# Shaping a minibinder against a Streptomyces SCP2 domain

The target is an SCP2 domain-containing protein from Streptomyces, and the sequence here may be just one domain of it.

Target sequence: MVTTSGTASFPDESWIGRWIEHVWKDPELCHTGRFSNFLIELVVSDGREIKLTYRAGTLALGDSEESDGETLTLCADLHTWTELFHGPPQPLRHDLLALLKHSQGIELRKGRLTLIRNLRVITRLVELGKNVEIH

Our binder is a helical miniprotein of 94 residues.

Starting sequence: GFDGMSDDELEEVLLVIAAVAEALIDRIKKISPDAREKVDKIERLLQKIYDKFAKSDPEERKRILEEGIQALIKFAETMNLEEFAEMFEELLNQ

Co-folded model of the target and the binder:
């Protein structure tokens, strides 16, 4: 299918769909995340909210009742999300953990223990998102 | 020690533990083509620490962190990755 979404980027649904495809194709994440089950909410300061459920190697759009109450909520302005996923990286703002420490970065609004327990999965999810082509 | 730390500060220590352990796992994967068993071992150790921490009150959390860090130091030493053992030691002796 030829698409006109050559500028599709976070948080466009077509971009998220391709992110989801990268996730289930990644053998490292399929192994590392085989026991992980959580909801991740990505909130843009302009009010947009993306809810994704991760379960055993699969990322899916929307809520799932099977998340076992594990929820992670990350908030930032659109510029920061765009920088994280689409670059270019800046010193001390180059990955999720750096932005979580930054005073003008990503706010961990909810789910610190969820983040910690699933840190390898979550950091890999972000890295896979960086690999999604912007068309 | 961790005496006098709030719950939030203890959780921040746990986040640092997790971040250092992630870097250690990445190093193991780069230097060992048969790293899966070694990575699985440290992942099980980390999950045990996280589960105990989540179920415990603040006083027990301090002990869990101390014991967990000591186990991670020993693991890093067994892997001959002394720079990671030193990182964990610094966290323990802050």

The site is mostly helical. It includes the target's Leu113, Ile116 and Leu119, interspersed with Arg112, Arg117 and Arg120, as well as Glu28, His31 and a loop carrying Phe35. The binder faces it with its first two helices.

All the complexes here are computer models, so every binding outcome is a prediction rather than a measurement. Each variant is compared with the parent sequence, meaning the best design so far.

## The surface around Ile116 and Arg117

We begin with I25V/Q47T/R61M, which is predicted to be severely damaging. In the parent sequence, the binder's Ile25 rests against the target's Arg120, Gln47 hydrogen-bonds to the backbone of Arg117, and Arg61 grazes Leu113. Shorter side chains at 25 and 47 may fall short of their partners, but the variant cannot be placed reliably, and no one substitution can be blamed.

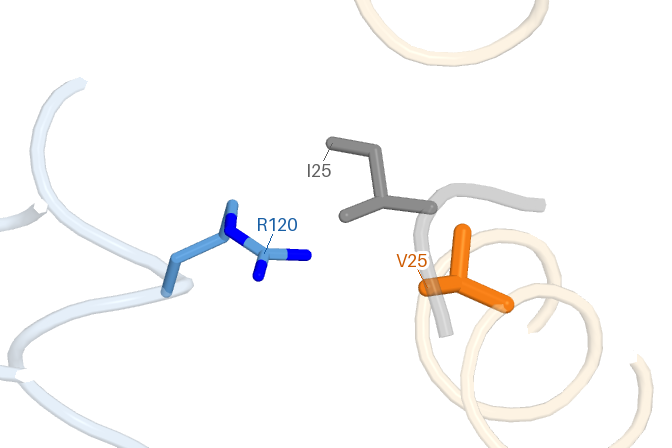
I25V beside the target's Arg120, with the old side chain gray, the new one orange and target residues blue. In every panel, a dashed line is a polar contact in that particular model; a bond that most other predictions lack is treated as absent in the text.

Y50E also scores far below the parent sequence. Tyr50, on the binder's second helix, lies against the target's Ile116 and Arg117, whereas the glutamate variant finds no convincing binding position. A nearby arginine might seem to invite an acid, but the charge probably sits poorly beside nonpolar Ile116.

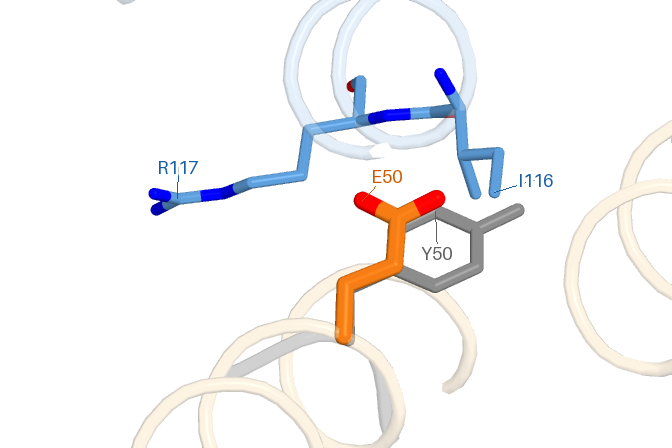
Y50E, overlaid on the earlier design's pose, with the target's Ile116 and Arg117.

With Y50V, predicted binding is improved. Valine keeps the contact with the target's Arg117 and gives up Ile116. The binder's Glu11 also leaves Leu113, and Gln47 loses its backbone hydrogen bond. These losses don't explain a gain, though a compact nonpolar side chain may simply fit better. We carry Y50V forward.

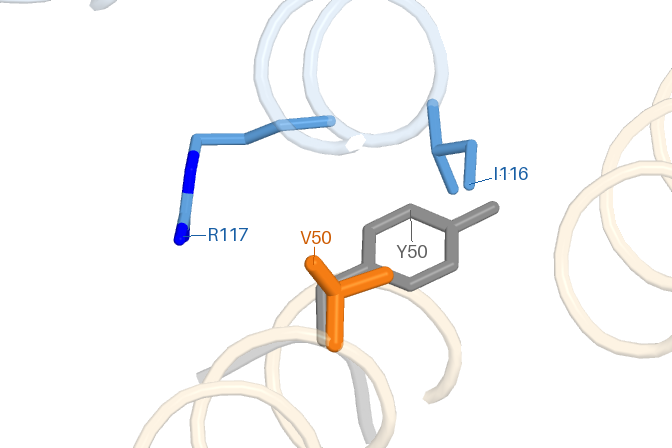
Y50V with the target's Ile116 and Arg117.

## From Arg112 across to His31

For E11F, the predicted effect is negative. Glu11, on the binder's first helix, forms a salt bridge with the target's Arg112. Phenylalanine lies against Arg112 and Leu113 but cannot pair with the charge, and the neighboring Glu12 loses its own bridge to Arg112. The added packing apparently doesn't repay that loss.

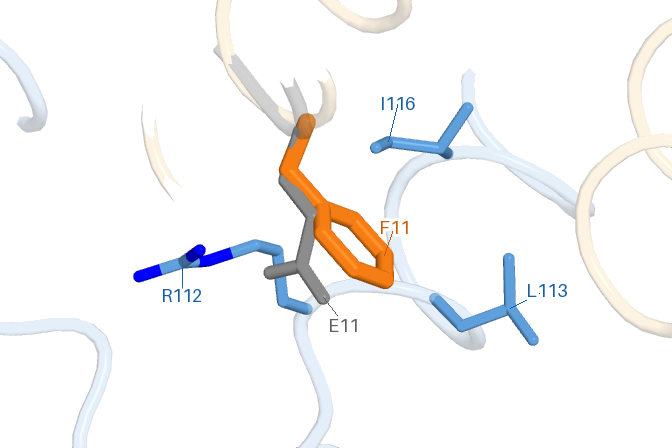
E11F among the target's Arg112, Leu113 and Ile116.

D40N is predicted to be harmful. The binder's Asp40, on the second helix, hydrogen-bonds to the target's His31. Asparagine is nearly the same size, yet only brushes the histidine, and the binder's Arg36 stops packing there too. The carboxylate seems to be the better partner for this ring.

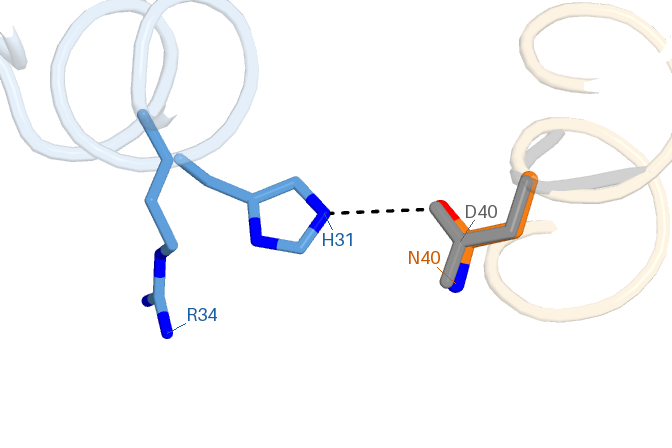
D40N with the target's His31 and Arg34.

Predicted binding is sharply reduced by L14T. Leu14, on the binder's first helix, nestles against the target's Ile116, and with threonine the model no longer settles on a dependable complex. A shorter, more polar side chain probably leaves this hydrophobic patch poorly covered.

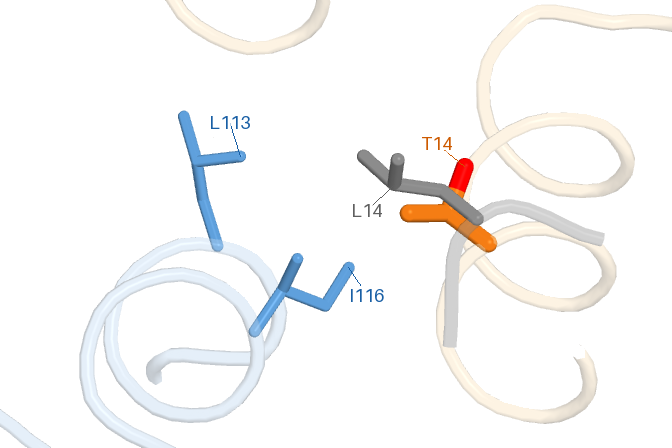
L14T next to the target's Leu113 and Ile116.

L15F/K29L/E43K is predicted to be very harmful. In the parent sequence, Leu15 contacts the target's Ile116, Lys29 pairs with Glu28 despite lying near Arg120, and Glu43 pairs with Arg120. The substitutions add bulk at 15, remove the charge at 29 and reverse it at 43. Any of these could matter, and there is no trustworthy bound structure to tell them apart.

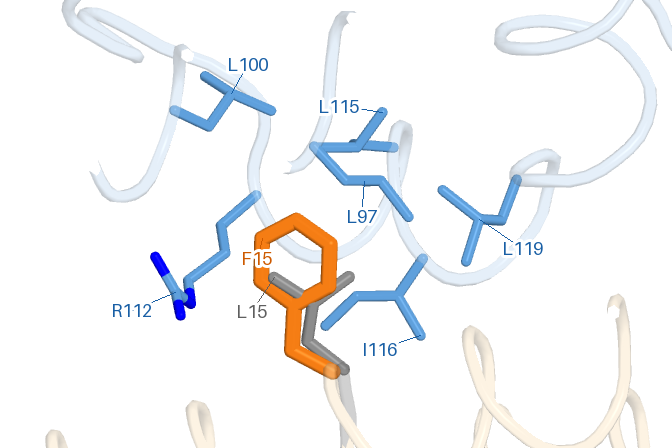
L15F amid the target's Leu97, Leu100, Arg112, Leu115, Ile116 and Leu119.

E12W scores below the parent sequence. The binder's Glu12 trades its salt bridge to the target's Arg112 for tryptophan packing against Lys101, while Leu15 gains contact with Leu115. As at position 11, new aromatic contact appears to be a poor exchange for a charge pair.

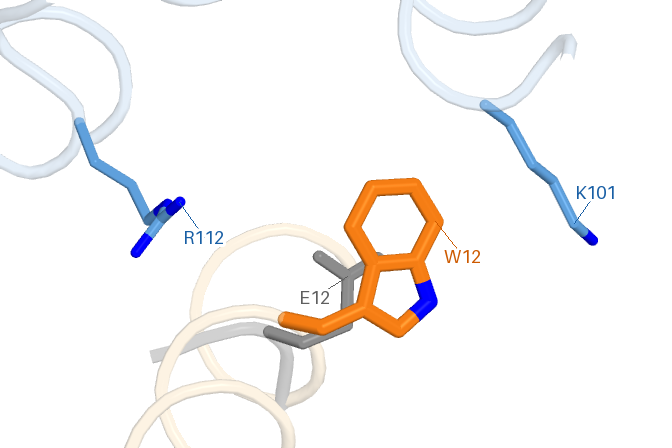
E12W with the target's Lys101 and Arg112.

## A binder loop and the region around Arg120

S56G is predicted to be tolerated, with essentially no change. Position 56 is in a binder loop, where neither serine nor glycine keeps contact with the target. The binder's Gln47 picks up a hydrogen bond to the target's Arg117, to no evident benefit, and we keep the serine.

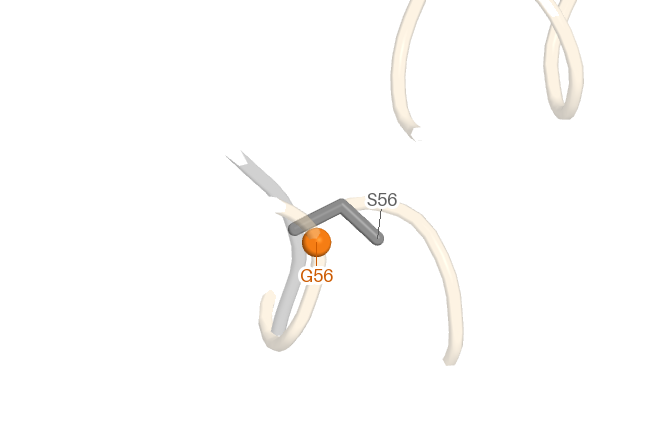
S56G, with no target residue close enough to draw.

The predicted effect of E11Y/A18R/E22K is strongly negative. Along the parent's first helix, Glu11 pairs with the target's Arg112, Ala18 lightly touches Ile116 and Leu119, and Glu22 lies against Leu119 and Arg120, hydrogen-bonding to Thr123 and the Arg120 backbone. The variant's placement is uncertain. Removing acids and adding positive charge plausibly repels this arginine-rich face, though we cannot separate the effects.

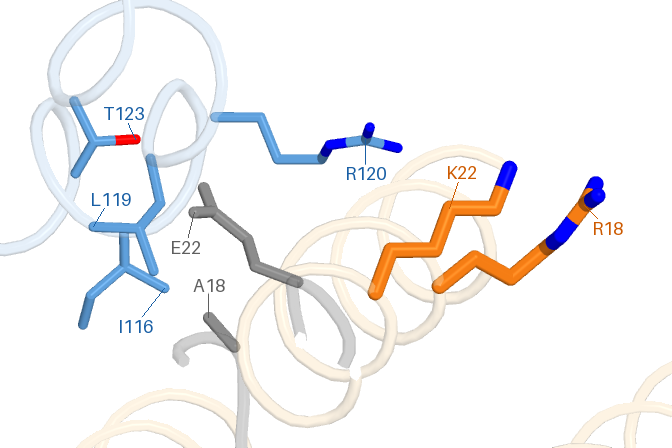
E22K and A18R facing the target's Ile116, Leu119, Arg120 and Thr123.

E43D is predicted to be advantageous. From the binder's second helix, both glutamate and aspartate form a salt bridge with the target's Arg120, so the contacts alone don't explain the gain. Perhaps the shorter side chain gives up less freedom in making that pair. E43D joins the parent sequence.

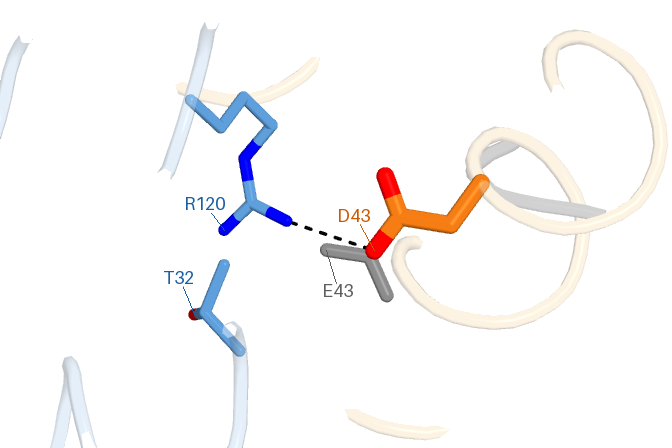
E43D with the target's Thr32 and Arg120.

## The second helix against Phe35, Arg117 and His31

Q47R scores above the parent sequence. In the current parent's model, Gln47 again hydrogen-bonds to the backbone of the target's Arg117. Arginine instead lies against Phe35. Its long chain and flat, charged tip suit an aromatic ring, which may explain why a positive residue is welcome here. We keep Q47R.

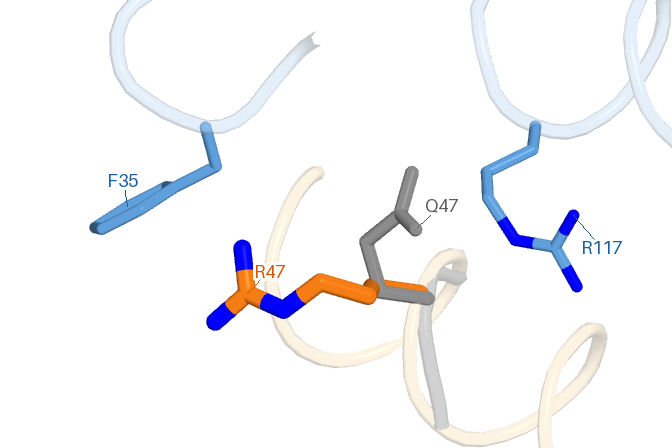
Q47R with the target's Phe35 and Arg117.

With V50T, predicted binding is reduced. Threonine has much the same shape as valine and still contacts the target's Arg117, but replaces a methyl group with a hydroxyl. Taken with the tyrosine and glutamate results, this suggests that binder position 50 prefers to be both small and nonpolar.

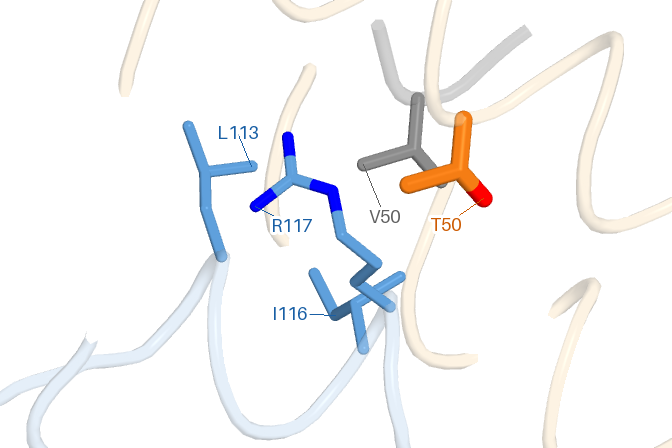
V50T near the target's Leu113, Ile116 and Arg117.

D40G is predicted to be highly damaging. Glycine loses the hydrogen bond to the target's His31 and offers no lasting contact in its place. The binder's Arg36 also stops packing on His31, and Asp8 loses a salt bridge to Arg112. Asparagine already pointed to the value of the carboxylate, and glycine may loosen the helix as well.

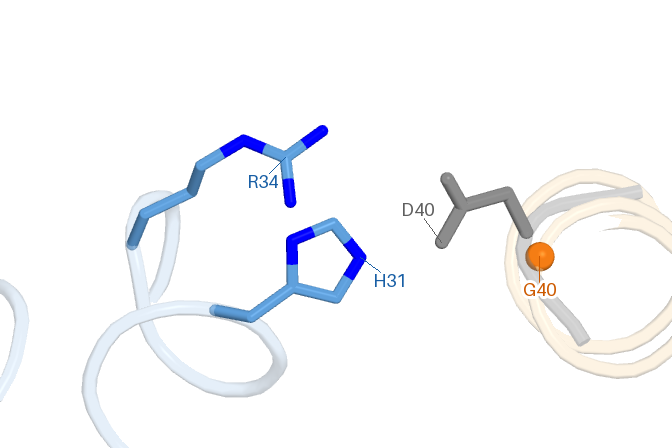
D40G with the target's His31 and Arg34.

## The surface around Leu119 and the outer face of the binder

E12D/A19V/E22L is predicted to be helpful. The binder's Glu12 has no persistent contact in the current parent's model, whereas Asp12 bridges to the target's Arg112, and Asp8 lets go of it. Val19, like alanine, only skims Leu97 and Leu119. Leu22 gives up glutamate's hydrogen bond to Thr123, stays against Arg120 and now packs with Leu119. The charge pair and the nonpolar contact could both contribute, but neither is tested alone. All three substitutions go forward.

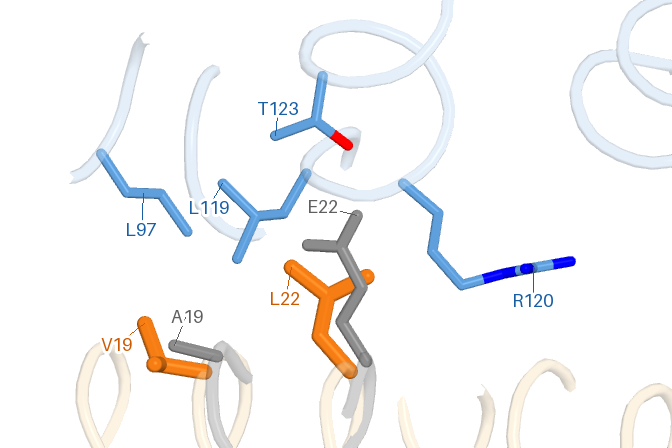
E22L and A19V with the target's Leu97, Leu119, Arg120 and Thr123.

Predicted binding is about unchanged with K41E. Although position 41 is on the binder's second helix, neither side chain engages the target, which probably explains why reversing the charge matters so little. The binder's Leu22 loses touch with the target's Leu119 without a clear cost. Lys41 stays.

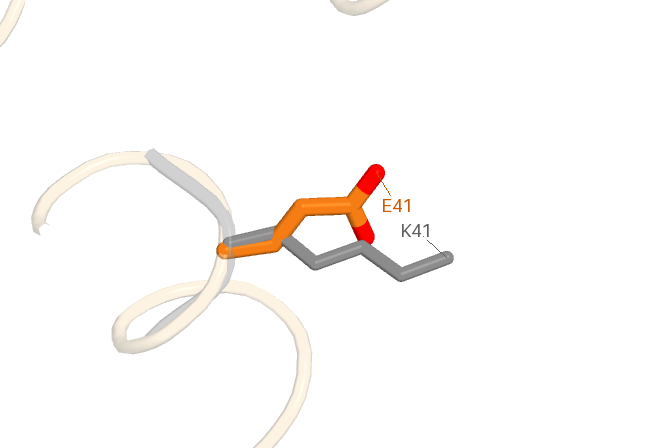
K41E, with no target residue near enough to be shown.

## What this target wants from a binder

The best design carries E12D/A19V/E22L/E43D/Q47R/Y50V. Its predicted binding is far better than that of the starting design, and its interface is modelled with confidence.

Final sequence: GFDGMSDDELEDVLLVIAVVALALIDRIKKISPDAREKVDKIDRLLRKIVDKFAKSDPEERKRILEEGIQALIKFAETMNLEEFAEMFEELLNQ

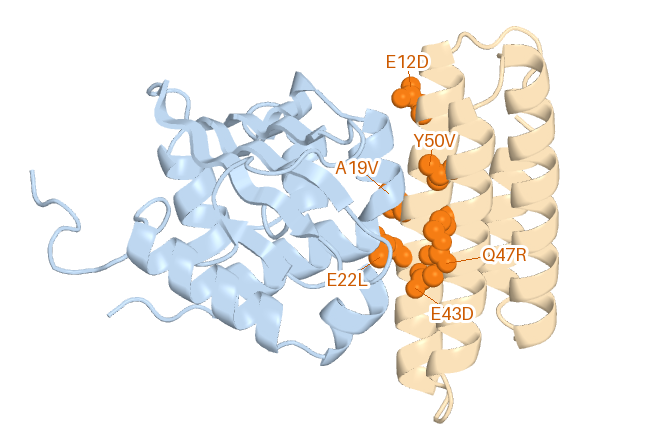
The whole final complex, with the target pale blue, the binder pale orange and the side chains that differ from the start as orange spheres.

The predictions favor a nonpolar center. The binder's Leu14 and Leu15 cover the target's Ile116, Phe53 meets Leu113, Leu22 and Ile25 lie along Arg120, and a small, nonpolar Val50 sits against Arg117. Of these, only positions 14 and 50 have support from single substitutions.

Around that center, they favor acids facing the target's arginines: binder positions 11 and 12 near Arg112, a short aspartate at 43 for Arg120, and Asp51, which is untested, for Arg117. The target's His31 is best served by aspartate at 40. Positive charge has a place where it finds a partner, as the binder's Arg47 does with Phe35 and Lys29 with Glu28.

The predictions argue against polar replacements at 14 or 50, aromatics in place of the acids at 11 or 12, and giving up Asp40. More tentatively, they discourage lysine or arginine aimed at Arg120 and its neighbors. The substitutions at 41 and 56, which lack steady target contact, make little predicted difference.